The target is a bacterial Smr domain-containing protein.

Target sequence: MANKYENLNKIQAEFDFHNLGILSPQKIYSLADEFILNSQKNNYTKISFIVGQGKHSKNGAIIKPLLQKYLATHSNVTKVSLGKFAQGGEGVLVVDLM

Starting binder sequence: SYEDFAEIEFYGLAADLYEEFYDFFEAKSPEAFREFKRIFSELRKRFKRIKEEILEEARKKGSYEVIEERLKPLIEEYRRKLEELAKQ

Backbone model:
Amino acid sequence: MANKYENLNKIQAEFDFHNLGILSPQKIYSLADEFILNSQKNNYTKISFIVGQGKHSKNGAIIKPLLQKYLATHSNVTKVSLGKFAQGGEGVLVVDLM
Amino acid sequence: SYEDFAEIEFYGLAADLYEEFYDFFEAKSPEAFREFKRIFSELRKRFKRIKEEILEEARKKGSYEVIEERLKPLIEEYRRKLEELAKQ
């Protein structure tokens, strides 16, 4: 019971896009879907996507806006926000799940 | 590619439409907000059902404009659904 509130505020799993090379929009979306499904199976409600260092990765500069738009209307997602400083800042998307 | 363009354009348009109505439905009621979210789930499924037809037409005509022309009425259909929901 004491960890319930801690779990609601803590990032419980993280998926890193910046090591995966050049990805199509379709592949970006399918990887995000897979991670969301797996996270829900583990009863996670707050996860993150590391979208990389825009300047040094062409994928990183593209992935963030694509993923933000894809996730905005996603039925399993309640909120998408940018990472706080301690979470990795604007190179991280924090995603609240249903 | 035509598929990449269609994916980017659709989710961009869907997100813009979502953002346009988000604050209204969030403030209206939990029930209205759930229906708002369901409408976008339906829109995404609709796009997936018709995507290959749109891409085939675009490839045949050699035109990215075909994709925009096919997506616009789809988005406007769902805009009208949101406007009707807003009246309830």
């Amino acid at each position: 019971m004491a960890n319930k509130y801690e779990n609601l505020n803590k990032i419980q799993a993280e998926f890193d896009f910046h090591n995966l090379g050049i990805l199509s929009p379709q592949k970006i979306y399918s990887l995000a879907d897979e991670f969301i499904l797996n996270s829900q199976k583990n009863n996670y409600t707050k996860i993150s996507f590391i979208v990389g260092q825009g300047k040094h990765s062409k994928n990183g500069a593209i992935i963030k806006p694509l993923l933000q738009k894809y996730l905005a209307t996603h039925s399993n997602v309640t909120k998408v926000s940018l990472g706080k400083f301690a979470q990795g800042g604007e190179g991280v998307l924090v995603v609240d799940l249903m | 590619s035509y598929e990449d363009f269609a994916e980017i354009e659709f989710y961009g348009l869907a997100a813009d439409l979502y953002e346009e109505f988000y604050d209204f439905f969030e403030a209206k009621s939990p029930e209205a907000f759930r229906e708002f979210k369901r409408i976008f789930s339906e829109l995404r499924k609709r796009f997936k059902r018709i995507k290959e037809e749109i891409l085939e037409e675009a490839r045949k005509k050699g035109s990215y404009e075909v994709i925009e022309e096919r997506l616009k009425p789809l988005i406007e259909e769902y805009r009208r659904k949101l406007e009707e929901l807003a009246k309830q």

All structures and binding effects here are computed predictions, not laboratory measurements.

Does changing the binder's tyrosine 11 to asparagine improve recognition of the target?

No, predicted recognition worsens sharply. Tyr11, in the binder's first helix, rests against the target's Tyr29 and Tyr70, whereas the variant cannot be placed reliably on the target. Asparagine is probably too short and polar to fill this aromatic patch. The starting design remains the template, the best design so far, on which each variant is built.

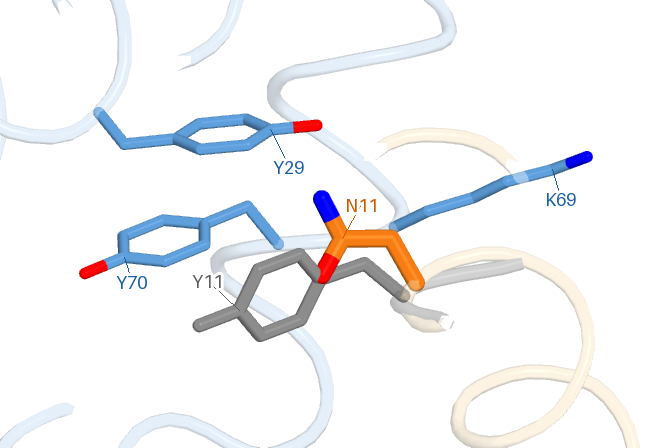
Tyrosine 11 to asparagine is overlaid on the template's pose near target Tyr29, Lys69 and Tyr70, with the old side chain gray, the new one orange and target residues blue. Dashes in these pictures mark polar contacts in a single prediction; the text goes by what most predictions agree on, which may be fewer bonds.

Are glycine 12 to aspartate and alanine 14 to leucine likely to hurt the interaction?

No, together they are predicted to help greatly. In the first helix, Gly12 only grazes the target's Lys69, while Asp12 lies against it and forms a salt bridge. Likewise, Ala14 hardly reaches the target's Thr73, while the longer Leu14 settles against it. The binder's Glu3 also gains a hydrogen bond to target Gln26. Charge pairing and fuller packing may both contribute, but their shares cannot be separated. This variant becomes the template.

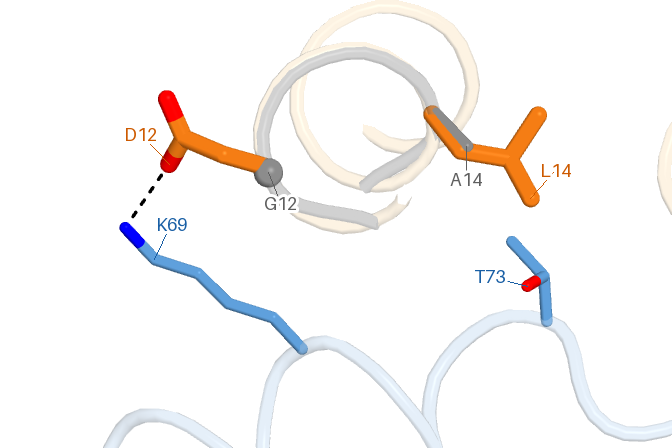
Glycine 12 to aspartate and alanine 14 to leucine are shown with target Lys69 and Thr73.

Tyrosine 18 to glutamate with lysine 51 to serine: keep or toss, binding-wise?

Toss; modelled binding is far worse. In the template, Tyr18 of the first helix covers the target's Ala72 and Thr73, and Lys51 of the second just brushes target Gln26. The variant has no dependable bound arrangement. Tyr18 has more contact to lose, making it the likelier cause, though this pair alone cannot establish that.

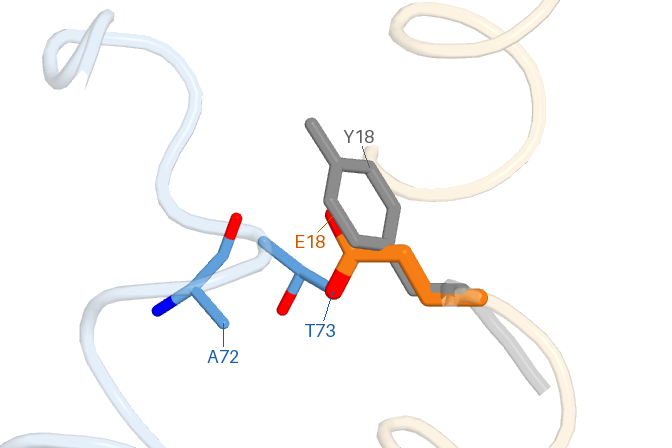
Tyrosine 18 to glutamate is overlaid on the template's pose beside target Ala72 and Thr73.

Does tyrosine 18 to glutamate on its own improve recognition?

No, computed recognition is much poorer, and the binder's placement is again uncertain. This substitution is therefore enough to do the damage. A tyrosine ring offers a broad surface to the methyl groups of the target's Ala72 and Thr73, whereas a charged glutamate presumably prefers to stay in water.

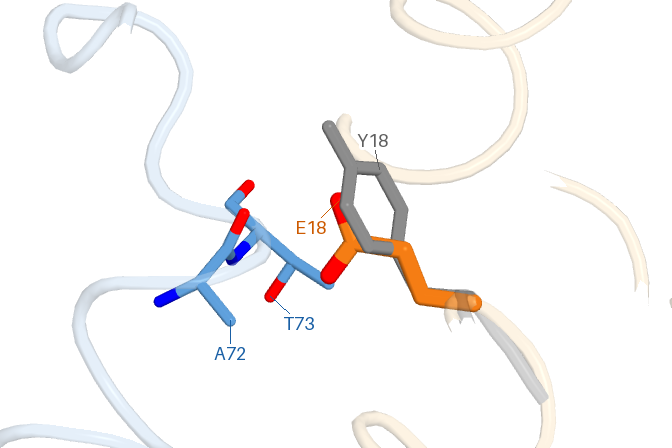
Target Ala72 and Thr73 are drawn with tyrosine 18 to glutamate, superposed on the template's pose.

Could you tell me whether glutamate 7 to aspartate with aspartate 12 to proline is likely to hurt the interaction?

Yes, the pair is predicted to hurt it badly. The template's first helix sets Glu7 against target Gln26 and pairs Asp12 with target Lys69. The variant sits differently, with Asp7 merely skimming target Lys55 and Pro12 skimming target Pro65. Proline cannot form the salt bridge and tends to disrupt helices, a plausible explanation, although the shorter side chain at position 7 may also matter.

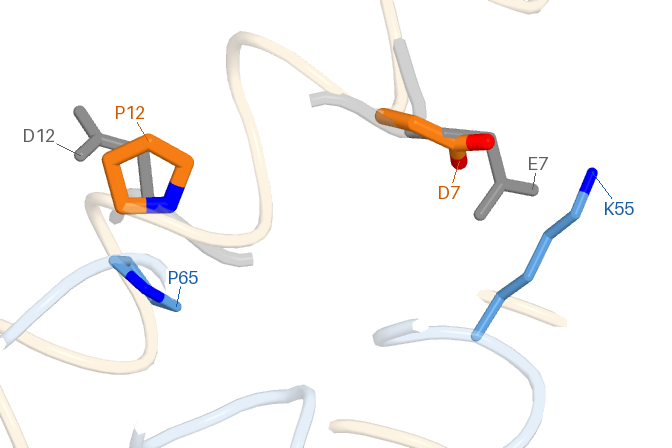
Glutamate 7 to aspartate and aspartate 12 to proline appear with target Lys55 and Pro65, the template overlaid on the variant's pose.

Glutamate 7 to isoleucine with arginine 44 to leucine: keep or toss?

Toss; predicted binding worsens. From the second helix, Arg44 hydrogen-bonds to the target's Tyr70, including its backbone, and Thr73, while lying against both and His74. Leucine's side chain can make no such bonds. The binder shifts, bringing Leu44 against target Ala61 and Ile62, while Ile7 has no lasting partner in place of target Gln26. Losing the arginine's network may be what lets it move, but neither substitution is tested alone.

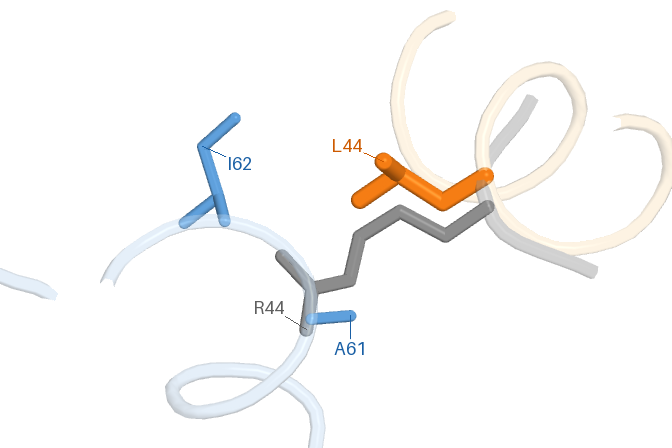
Arginine 44 to leucine appears with target Ala61 and Ile62, the template overlaid on the variant's pose.

Do glutamate 3 to methionine and arginine 44 to histidine improve recognition?

No, modelled recognition falls steeply, and no convincing complex emerges. Methionine is ill suited to replace the hydrogen bond from Glu3, in the first helix, to target Gln26. Histidine can form hydrogen bonds but probably lacks arginine's reach across the target's Tyr70, Thr73 and His74. Either loss could be responsible.

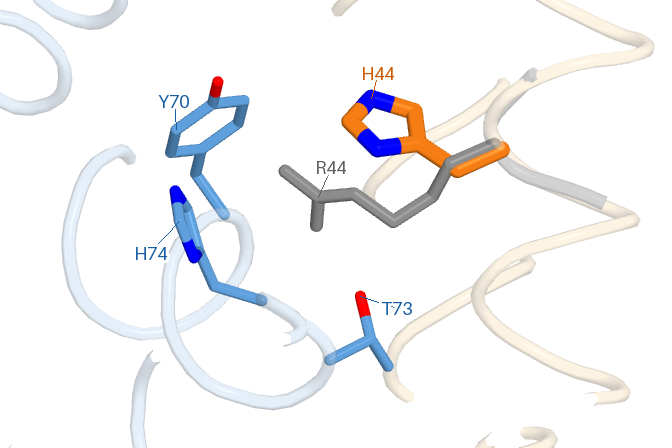
Arginine 44 to histidine is overlaid on the template's pose beside target Tyr70, Thr73 and His74.

Is arginine 80 to lysine likely to hurt the interaction?

No, it is expected to stay about the same. Position 80 lies in the binder's third helix, where neither residue makes sustained contact with the target, and the positive charge is preserved. The template keeps Arg80.

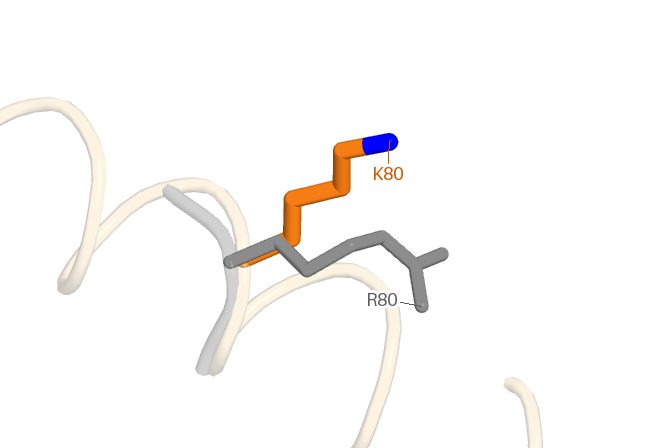
Arginine 80 to lysine is shown, with no target residue close enough to draw.

Phenylalanine 40 to isoleucine, serine 41 to alanine and proline 73 to alanine: keep or toss?

Keep; predicted binding improves, and this becomes the template. In the second helix, Ile40 meets the target's Thr73 as Phe40 does, and Ala41 gives up serine's faint touch on target Ser75. The binder's own position 73, in the third helix, has no steady partner before or after. Elsewhere, Asp12 and Ala15 lose their packing against target Lys69, and Lys37 loses its hydrogen bond to the backbone of target Val77. The contacts do not explain the gain. Alanine favors helices more than serine or proline does, so a steadier fold is one possibility, but no single substitution can be credited.

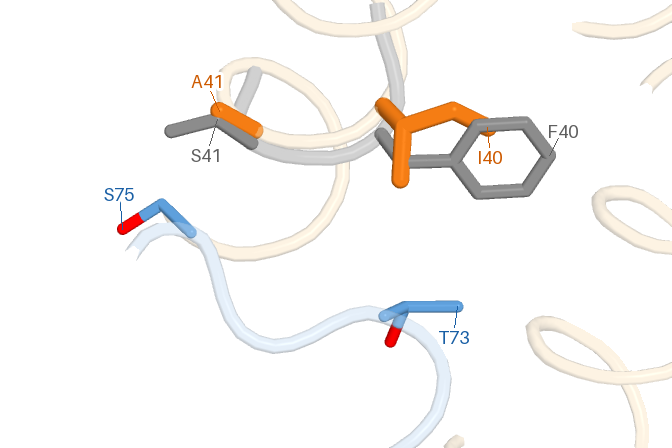
Phenylalanine 40 to isoleucine and serine 41 to alanine are shown with target Thr73 and Ser75.

Does leucine 43 to alanine improve recognition?

Yes, computed recognition improves, and Ala43 joins the template. Neither side chain at this second-helix position consistently touches the target, so direct contacts offer no explanation. The smaller residue might alter how the binder's helices settle around the neighboring Arg44.

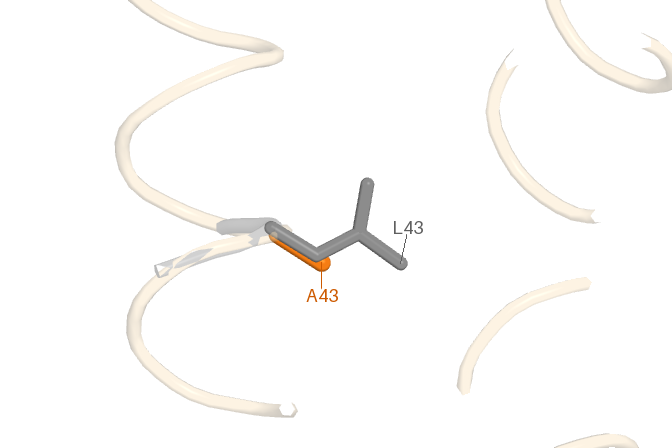
Leucine 43 to alanine is shown, with no target residue near enough to include.

Would tyrosine 18 to glutamate be likely to hurt the interaction in this template?

Yes, the predicted harm is large. Tyr18 here leans on the target's Thr73, and with glutamate the binder has no reliable placement. The substitutions adopted so far apparently cannot make up for the missing ring.

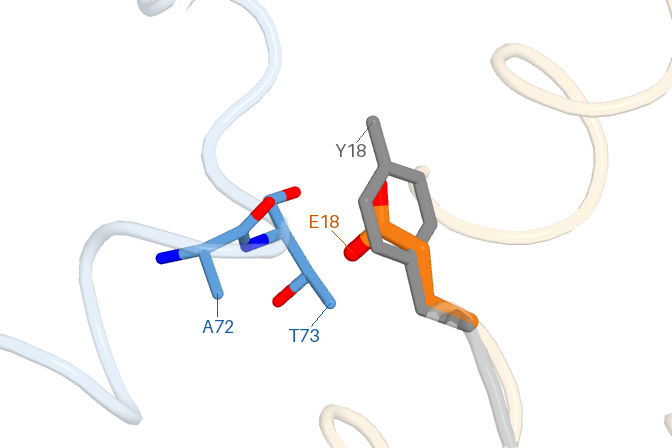
Tyrosine 18 to glutamate is set onto the template's pose, alongside target Ala72 and Thr73.

Phenylalanine 24 to arginine: keep or toss, binding-wise?

Either; modelled binding is about the same. Exchanging an aromatic ring for a charge is a big chemical change, but this first-helix position has no persistent target contact in either form, which probably explains the tolerance. The template retains Phe24.

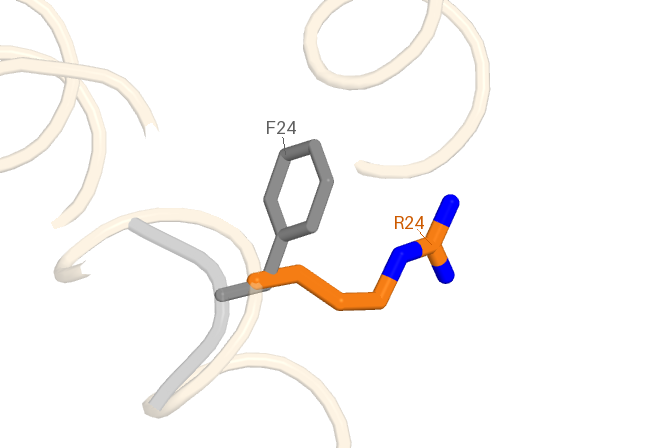
Phenylalanine 24 to arginine is shown, with no target residue within drawing range.

Do tyrosine 18 to glutamate, phenylalanine 25 to leucine and arginine 49 to glutamate improve recognition?

No, predicted recognition is far worse, with no trustworthy bound position. Phe25 in the first helix and Arg49 in the second have no regular target partners. Removing Tyr18 from the target's Thr73 would be enough to account for the result.

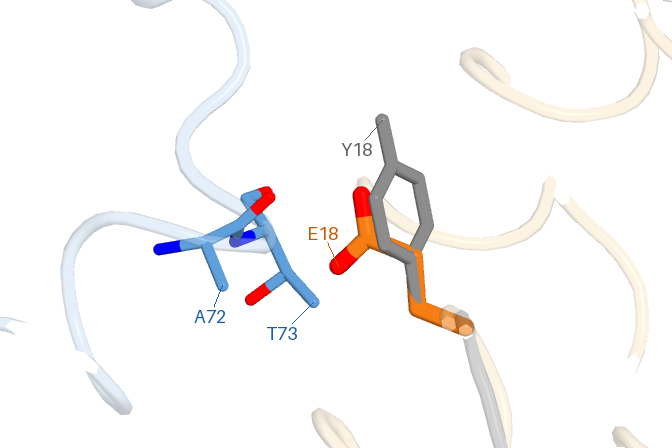
Tyrosine 18 to glutamate appears in the template's pose with target Ala72 and Thr73.

Could you say whether phenylalanine 5 to tyrosine with tyrosine 18 to glutamate is likely to hurt the interaction?

Yes, it is expected to suffer severely, and the complex is poorly defined. Phe5, early in the first helix, has no stable contact with the target. Adding a hydroxyl there evidently does not offset losing the Tyr18 ring from target Thr73.

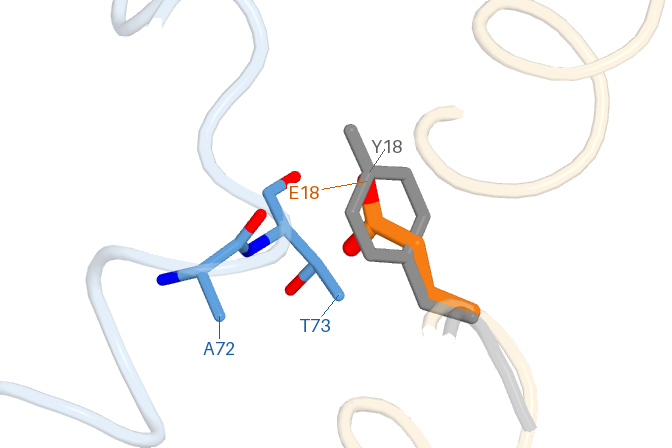
Target Ala72 and Thr73 accompany tyrosine 18 to glutamate, overlaid on the template's pose.

Tyrosine 18 to glutamate with tyrosine 78 to glycine: keep or toss?

Toss; computed binding is much worse, and the binder cannot be positioned with confidence. Tyr78, in the third helix, does not steadily engage the target. Glycine could loosen that helix, but any such effect is masked by the loss of Tyr18 against target Thr73.

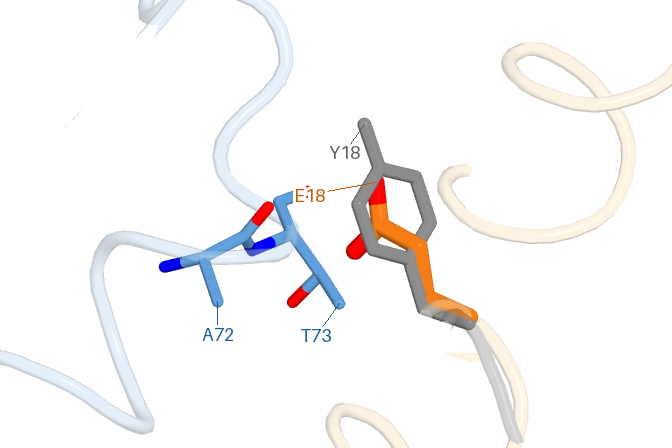
Tyrosine 18 to glutamate is superposed on the template's pose next to target Ala72 and Thr73.

Does tyrosine 18 to glutamate with lysine 87 to alanine improve recognition?

No, modelled recognition drops heavily, leaving no clear binding mode. Lys87 sits at the end of the third helix without a lasting target contact, so the probable cause is again glutamate replacing the ring that covers target Thr73.

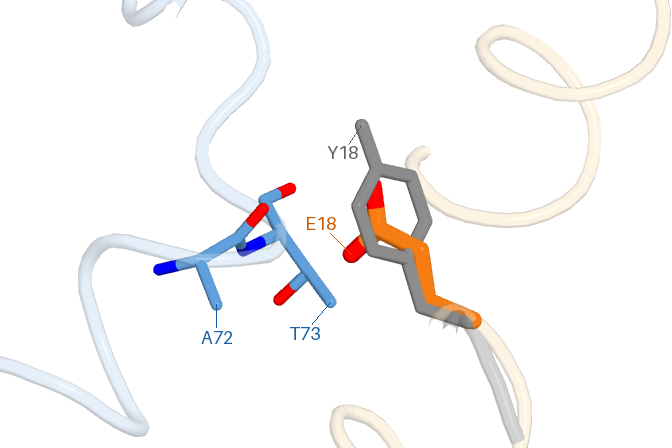
Tyrosine 18 to glutamate is drawn on the template's pose with target Ala72 and Thr73.

Is alanine 15 to asparagine likely to hurt the interaction?

Yes, it is predicted to hurt greatly. In the current template, Ala15 of the first helix is again tucked against the target's Lys69, while the variant finds no reliable fit. Lying between the binder's Tyr11 and Tyr18 on the same helical face, this position probably has little room for a larger, polar side chain. The template keeps Ala15.

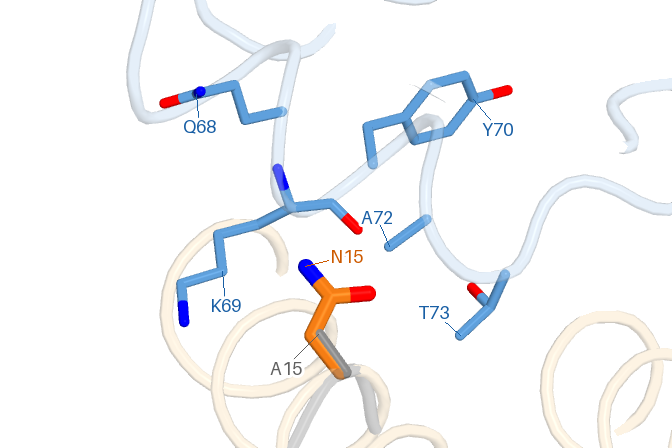
Alanine 15 to asparagine is overlaid on the template's pose among target Gln68, Lys69, Tyr70, Ala72 and Thr73.

Which design comes out best overall?

It is the one carrying glycine 12 to aspartate, alanine 14 to leucine, phenylalanine 40 to isoleucine, serine 41 to alanine, leucine 43 to alanine and proline 73 to alanine. Its predicted binding is far better than the starting design's, and its interface is modelled with confidence.

Final binder sequence: SYEDFAEIEFYDLLADLYEEFYDFFEAKSPEAFREFKRIIAEARKRFKRIKEEILEEARKKGSYEVIEERLKALIEEYRRKLEELAKQ

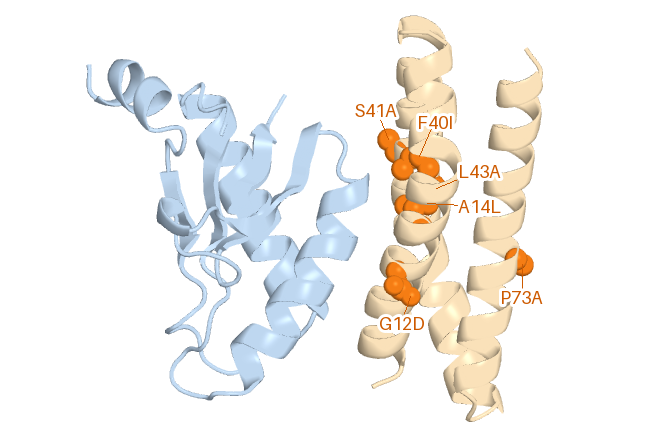
The whole final complex shows the target in pale blue and the binder in pale orange, with side chains that differ from the start as orange spheres.

What does this target want from a binder?

The predictions favor a helix that lays aromatic and nonpolar side chains across the target's helical surface. Binder Tyr11 meets target Tyr29 and Tyr70, binder Tyr18 covers target Thr73, and a small Ala15 fits between the two against target Lys69. The binder's Leu14 and Ile40 add packing around that same threonine, while its acidic Asp12 and Asp16 form salt bridges with the lysine. At the other end of the site, binder Asp4 and Ile8 touch target Pro25, with Ile8 also reaching target Leu66 and Glu7 resting on target Tyr29.

From the second helix, the predictions favor a long hydrogen-bond donor, Arg44, spanning the target's Tyr70, Thr73 and His74, although its replacements are tested only alongside other substitutions. Positions without direct contact can matter too, as Ala43 shows.

They argue most clearly against asparagine at binder position 11 or 15 and glutamate at 18, and, with less certainty, against proline at 12 and leucine or histidine at 44.